# A nanobody against 26S proteasome non-ATPase regulatory subunit 1

The target is an insect (Neoptera) sequence from 26S proteasome non-ATPase regulatory subunit 1, part of the cell's protein-degrading machinery. The site combines several helices with a connecting loop. Every structure and binding outcome here is a computer prediction, with no laboratory measurement behind it.

Target sequence: MLHEDKNFPENKLAGMVASKVFYHLGSFEDALTYALGAGDLFDVNARNEYTETIIAKCIDYYIAQRIAFIETPKEAKPVDARLEEIVNRMIQRCLDDGQYRQALGIALETRRMDILRHLL

Starting nanobody: QVQLVESGGGSVQAGGSLRLSCAASGSDFSNYGIGWYRQAPGKQRELVAAIDSVGYTNYADFVKGRFTISRDNAKNTVYLQMNSLKPEDTAVYYCKASVTDGGNIYKTYDYWGQGTQVTVSS

The two are predicted to dock like this:
Amino acid sequence: MLHEDKNFPENKLAGMVASKVFYHLGSFEDALTYALGAGDLFDVNARNEYTETIIAKCIDYYIAQRIAFIETPKEAKPVDARLEEIVNRMIQRCLDDGQYRQALGIALETRRMDILRHLL
Amino acid sequence: QVQLVESGGGSVQAGGSLRLSCAASGSDFSNYGIGWYRQAPGKQRELVAAIDSVGYTNYADFVKGRFTISRDNAKNTVYLQMNSLKPEDTAVYYCKASVTDGGNIYKTYDYWGQGTQVTVSS
């Protein structure tokens, strides 16, 4: 019996399917976790209730990570690059839509001074 | 998984400078949160500086203004430039990388280097 951890494209698809299943079961933490495994298959531009829920949870958790990093310097807490990547895509979606105030709001809440300097 | 190799330690006189390097092996260095810690004999390990994936930095109060942390994602390396060194900076310096699990974002793995000795003489 082989016990291998395989990183195939079908793992991303399985992640997307599992994410949607957990979303419909109301388990939004698990839904986010599996969406992060889907990589670019998770489409921030899909504009449906599922996608907007995952984006909102992603932003909330990313804010918590950013705050923990900034405000607790005795421990170098990680900031998950997968969450950050989705936040970056959401900010870009806002900019492409002309939603400048929303993009600024997300950048402020996430303590993304690099983005704030670019926008201001 | 992730392996960290520190280098650049050594002996210097007070007022001198050293540059520590932490080279990380792994698939995507840009995803790591990286911190430098130090431990002097008989003392607890303490954070010196940290840098996140987008380049934001934090410094312990005792090193503010003297040390600079930076990262070079192309080389998978994080640096600690230590200037104006004092004898109380004598310690083993450790690099720590923190990453979230690929399948569970609520689980974090910490990886530590072997450490590099910094000795600052009067």

Residues are numbered sequentially along each chain, without an antibody numbering scheme. All mutations are in the binder, and each variant is built on and compared with the working design, the best so far.

## CDR2 and CDR3 along the helices

The first variant pairs S53I with N104A. Ser53 in CDR2 hydrogen-bonds to the target's Glu84, while Asn104 in CDR3 grazes its Thr33. Predicted binding is sharply down, and no reliable pose emerges. Isoleucine cannot replace serine's hydrogen bond, a plausible cost, though either mutation could be responsible.

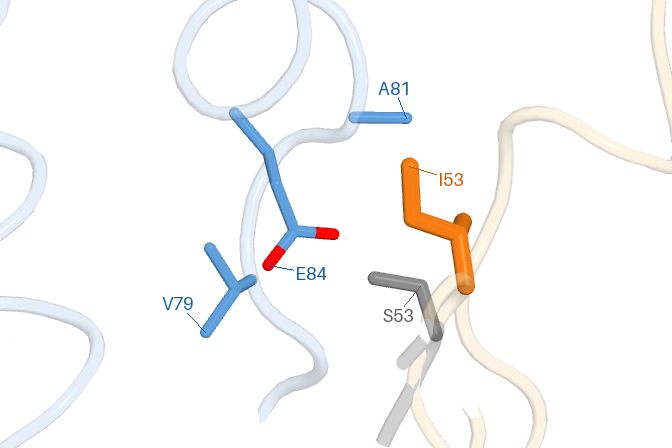
S53I near the target's Val79, Ala81 and Glu84, with the old side chain gray, the new one orange and target residues blue. Only one of the repeated predictions is pictured each time, with dashes for its possible hydrogen bonds; the text goes by what most predictions agree on, which may be fewer bonds.

Next come T100D and Y106N in CDR3. Thr100 packs against and hydrogen-bonds to the target's Asp80, and Tyr106 rests on its Glu29 and Tyr61. Grafting the pair onto the working design loosens its predicted grip and leaves the pose uncertain. Aspartate may repel Asp80, and asparagine offers less packing surface than tyrosine, but the effects cannot be separated.

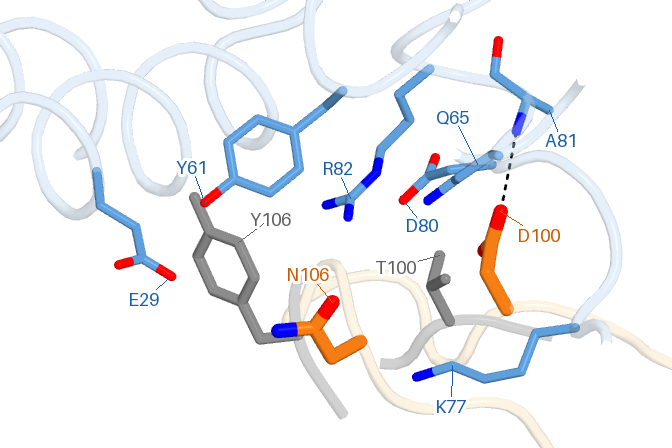
T100D and Y106N with target residues including Glu29, Tyr61 and Asp80.

G103Q adds a side chain where glycine only skims the target's Thr33 and Arg82. Judged against the working design, it leaves predicted binding about the same. Glutamine is just as peripheral, which may explain why, although the binder gains contacts elsewhere with the target's Ile70, Lys74 and Glu75. Glycine stays.

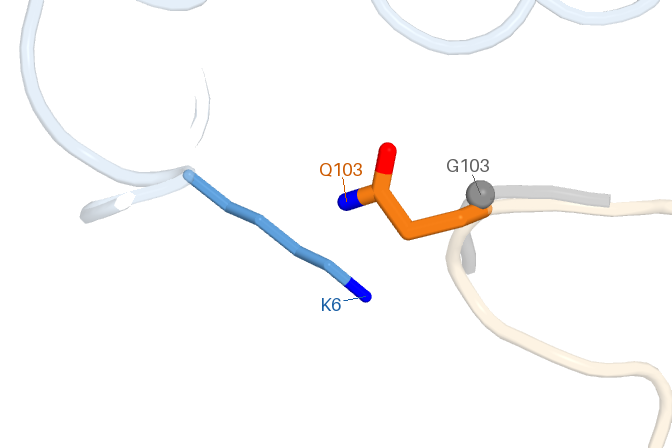
G103Q with the target's Lys6.

N58I arrives with T100P. Asn58 hydrogen-bonds to the backbone of the target's Phe69 and packs on its Pro73, while Thr100 holds Asp80. The result: a much worse predicted binder, with no dependable pose. Neither new side chain can hydrogen-bond, and proline also constrains the loop, so the blame remains unassigned.

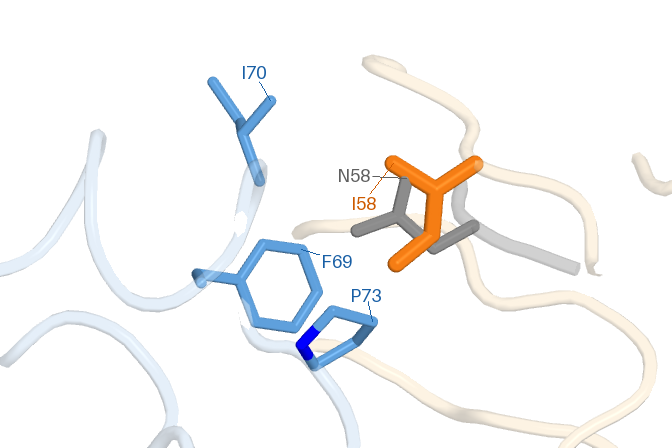
N58I beside the target's Phe69, Ile70 and Pro73.

Another variant combines I34T and Y106M. Ile34 in CDR1 makes no lasting target contact, while Tyr106 lies against the target's Glu29 and Tyr61. In the model, the pair appears to boost binding, and it becomes the working design.

Thr34 also makes no lasting contact, and Met106 keeps only Tyr61, whose ring may suit a flexible, nonpolar partner. Elsewhere, the binder's Tyr37 and Lys96 bond to the target backbone at Lys74 and Glu75 respectively, and its Tyr56 trades packing on Arg66 for Ile70.

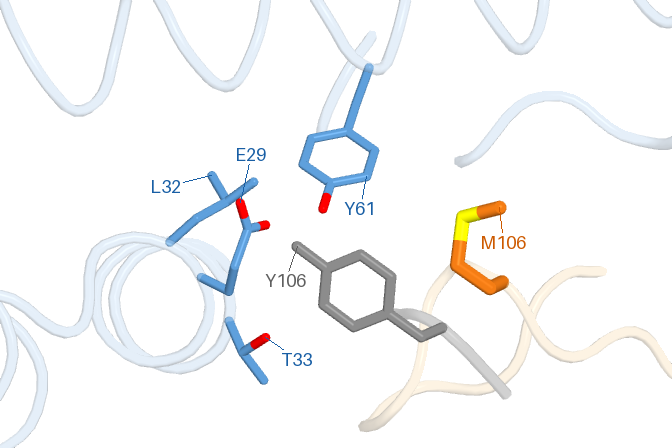
Y106M with the target's Glu29, Leu32, Thr33 and Tyr61.

M106Y swaps the methionine on the target's Tyr61 back to tyrosine, keeping Thr34. The predicted change in binding is a large decrease, without a trustworthy pose. I34T alone therefore cannot account for the earlier gain, and methionine matters in this background. Tyrosine did give a bound pose alongside Ile34, so the positions may be coupled, though the contacts do not show how.

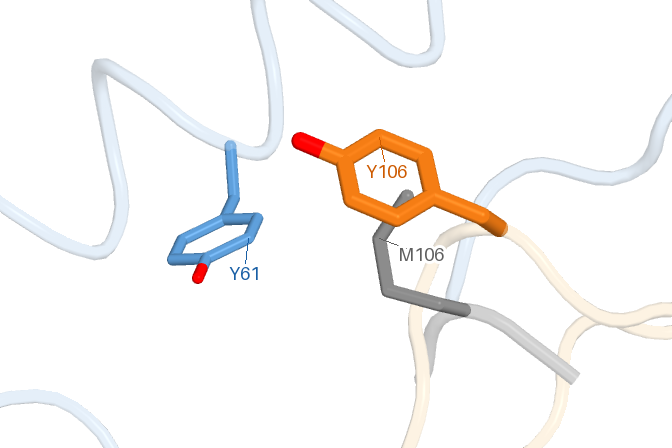
M106Y laid onto the earlier design's pose, beside the target's Tyr61.

T100N replaces a threonine that now packs on the target's Pro78 and Asp80 and hydrogen-bonds to the latter. The prediction is that binding falls steeply. Asparagine merely brushes Pro78, Val79 and Asp80, and the hydrogen bond is gone. Polarity alone seems insufficient, and threonine's compact, branched shape probably matters too.

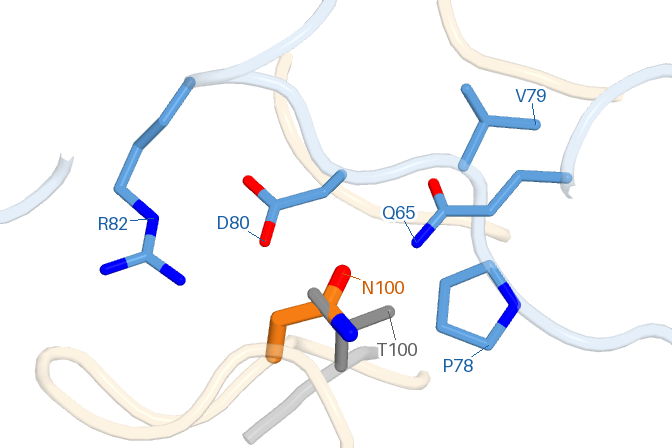
T100N among the target's Gln65, Pro78, Val79, Asp80 and Arg82.

## The face opposite Phe69 and the target loop

A50K lengthens a CDR2 alanine that packs on the target's Phe69. Adding it tightens the predicted grip, and it joins the working design. Lys50 packs on Phe69 and Ala76 and hydrogen-bonds to the backbone of Phe69, Thr72 and Glu75. Lysine probably suits this spot because its hydrocarbon stem can pack while its amino group reaches the loop's carbonyl oxygens.

The neighbors adjust too. The binder's Lys96 forms a salt bridge with the target's Glu75, and its Tyr37 exchanges the bond to Lys74 for bonds to Glu75 and the Ala76 backbone. The binder's Leu47 leaves Pro73, and its Asn58 releases the Phe69 backbone.

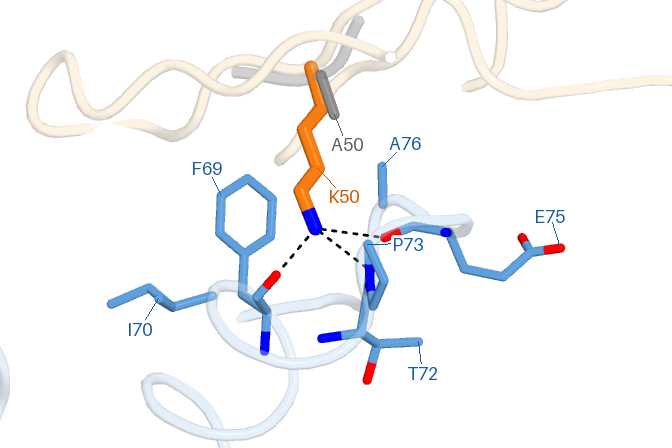
A50K with target residues including Phe69, Thr72, Glu75 and Ala76.

G33A adds a methyl group to a CDR1 glycine with no persistent target contact. Compared with the working design, it confers improved predicted binding and is kept. Ala33 packs on the target's Phe69, Ala76 and Pro78, apparently filling a small hydrophobic gap. The binder's Ile105 gains packing on Asp80 and a backbone hydrogen bond to Gln65, while its Ser98 and Asp101 lose hydrogen bonds to Ala76 and Arg82 respectively.

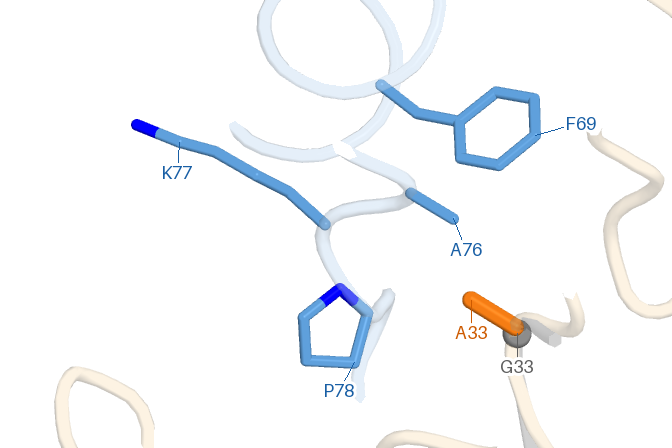
G33A beside the target's Phe69, Ala76, Lys77 and Pro78.

I51F and S98K enlarge two residues: Ile51 hardly reaches the target's Phe69, and Ser98 sits against its Pro78. The outcome: a far worse predicted binder, with no convincing pose. Lysine may crowd Pro78, or phenylalanine may disturb the nanobody's own packing, but neither is tested alone.

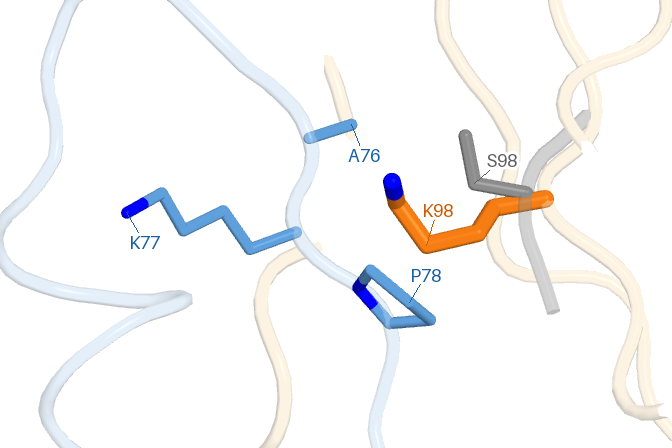
S98K laid onto the earlier design's pose, near the target's Ala76, Lys77 and Pro78.

## The stretch from Pro78 to Glu84

S53P replaces the serine that hydrogen-bonds to the target's Glu84. In the model, it appears to compromise binding. Proline only grazes Val79 and Glu84. The binder's Ser98 and Asp101 recover their hydrogen bonds, but its Ala33 slips off Ala76 and Pro78, and its Ile105 releases Gln65. Like isoleucine, proline lacks a hydroxyl for Glu84, a likely shared weakness.

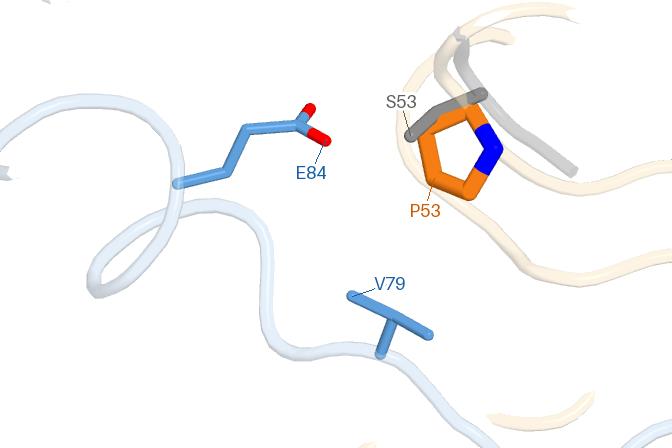
S53P beside the target's Val79 and Glu84.

V99Y puts an aromatic ring where a CDR3 valine lightly touches the target's Pro78. Computed binding shows a large decrease, and the pose becomes unreliable. So slight a contact does not explain the drop; perhaps the larger side chain reshapes CDR3.

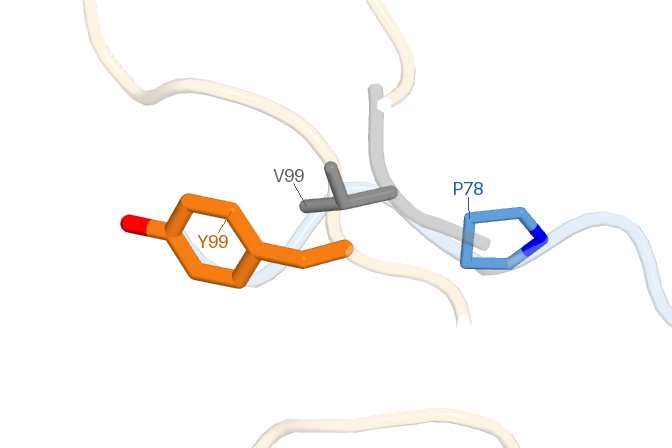
V99Y near the target's Pro78.

T100S removes a methyl group from the threonine that holds the target's Pro78 and Asp80. The predicted call is that binding is down. Serine still packs on Asp80 but loses both Pro78 and the hydrogen bond. The binder's Asp101 regains Arg82, while its Ala33 loses Ala76 and its Ile105 loses Gln65. Threonine's methyl probably both packs and orients the hydroxyl, a combination that serine, asparagine, aspartate and proline all lack.

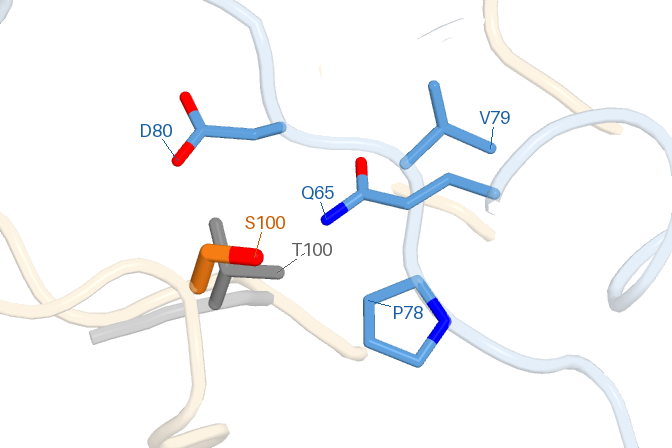
T100S with the target's Gln65, Pro78, Val79 and Asp80.

## The CDR2 edge near Ile70

N58V changes an asparagine that by now only brushes the target's Ile70. Placing it on the working design leaves the predicted grip essentially unchanged, so asparagine stays. Valine skims Phe69 and Ile70, and the binder's Tyr37 loses its hydrogen bond to Glu75. With Lys50 bonding to the Phe69 backbone, Asn58's polar group may have become dispensable.

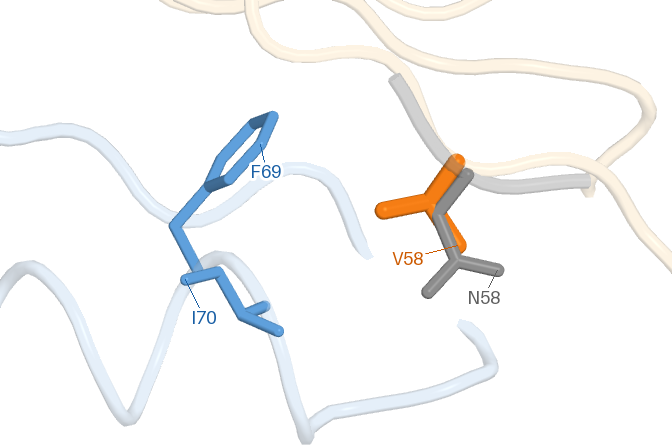
N58V beside the target's Phe69 and Ile70.

N58R puts a long, charged side chain at that same light contact with the target's Ile70. Relative to the working design, it confers greatly diminished predicted binding. Arginine scarcely meets Phe69, and the binder loses Ala33's packing on Phe69 and the contacts of Tyr37 and Leu47 with Glu75. Its bulk, or its charge near the binder's Lys50, may unsettle the interface.

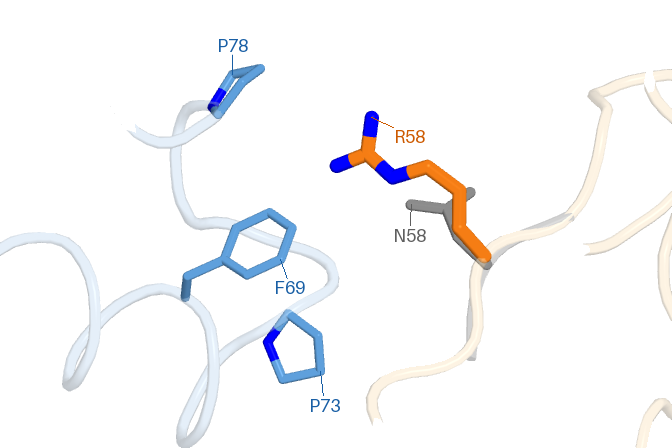
N58R with the old binder laid onto the new pose, near the target's Phe69, Pro73 and Pro78.

## What this target wants from a binder

The best design carries G33A, I34T, A50K and Y106M. It is predicted to bind far better than the starting nanobody, with a confidently modelled interface.

Final sequence: QVQLVESGGGSVQAGGSLRLSCAASGSDFSNYATGWYRQAPGKQRELVAKIDSVGYTNYADFVKGRFTISRDNAKNTVYLQMNSLKPEDTAVYYCKASVTDGGNIMKTYDYWGQGTQVTVSS

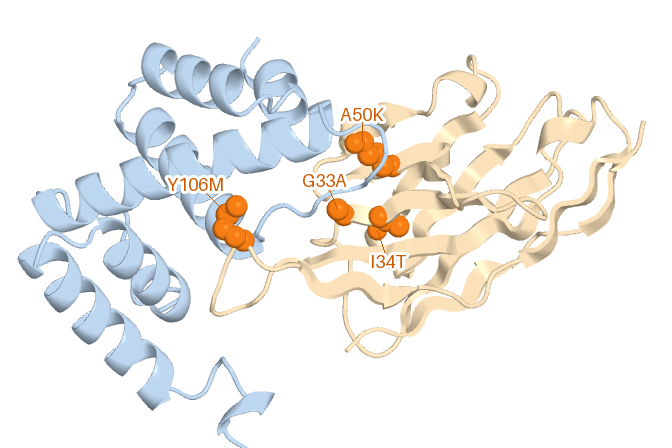
The final complex, with the target pale blue, the binder pale orange and side chains that differ from the start as orange spheres.

The predictions favor a binder that covers the target's Phe69 and grips the loop beyond it. Binder position 50 benefits from lysine reaching the loop backbone, and position 33 from alanine nestled among Phe69, Ala76 and Pro78. The binder's Tyr37 and Lys96 engage Glu75, its Asp52 pairs with Arg66, and its Ile105 packs on Tyr61, though none of these is mutated here.

Along the acidic stretch, the predictions favor small hydroxyl side chains: Thr100 for the target's Asp80 and Ser53 for its Glu84. Alongside Thr34, they prefer methionine to tyrosine at binder position 106, even though it is not among the final design's main contacts.

They argue against replacing Thr100, and against proline at 53, tyrosine at 99, arginine at 58 and the I51F and S98K pair. Light contact is no guarantee of freedom: glutamine at 103 and valine at 58 are tolerated, yet large side chains at 58 and 99 sharply weaken predicted binding.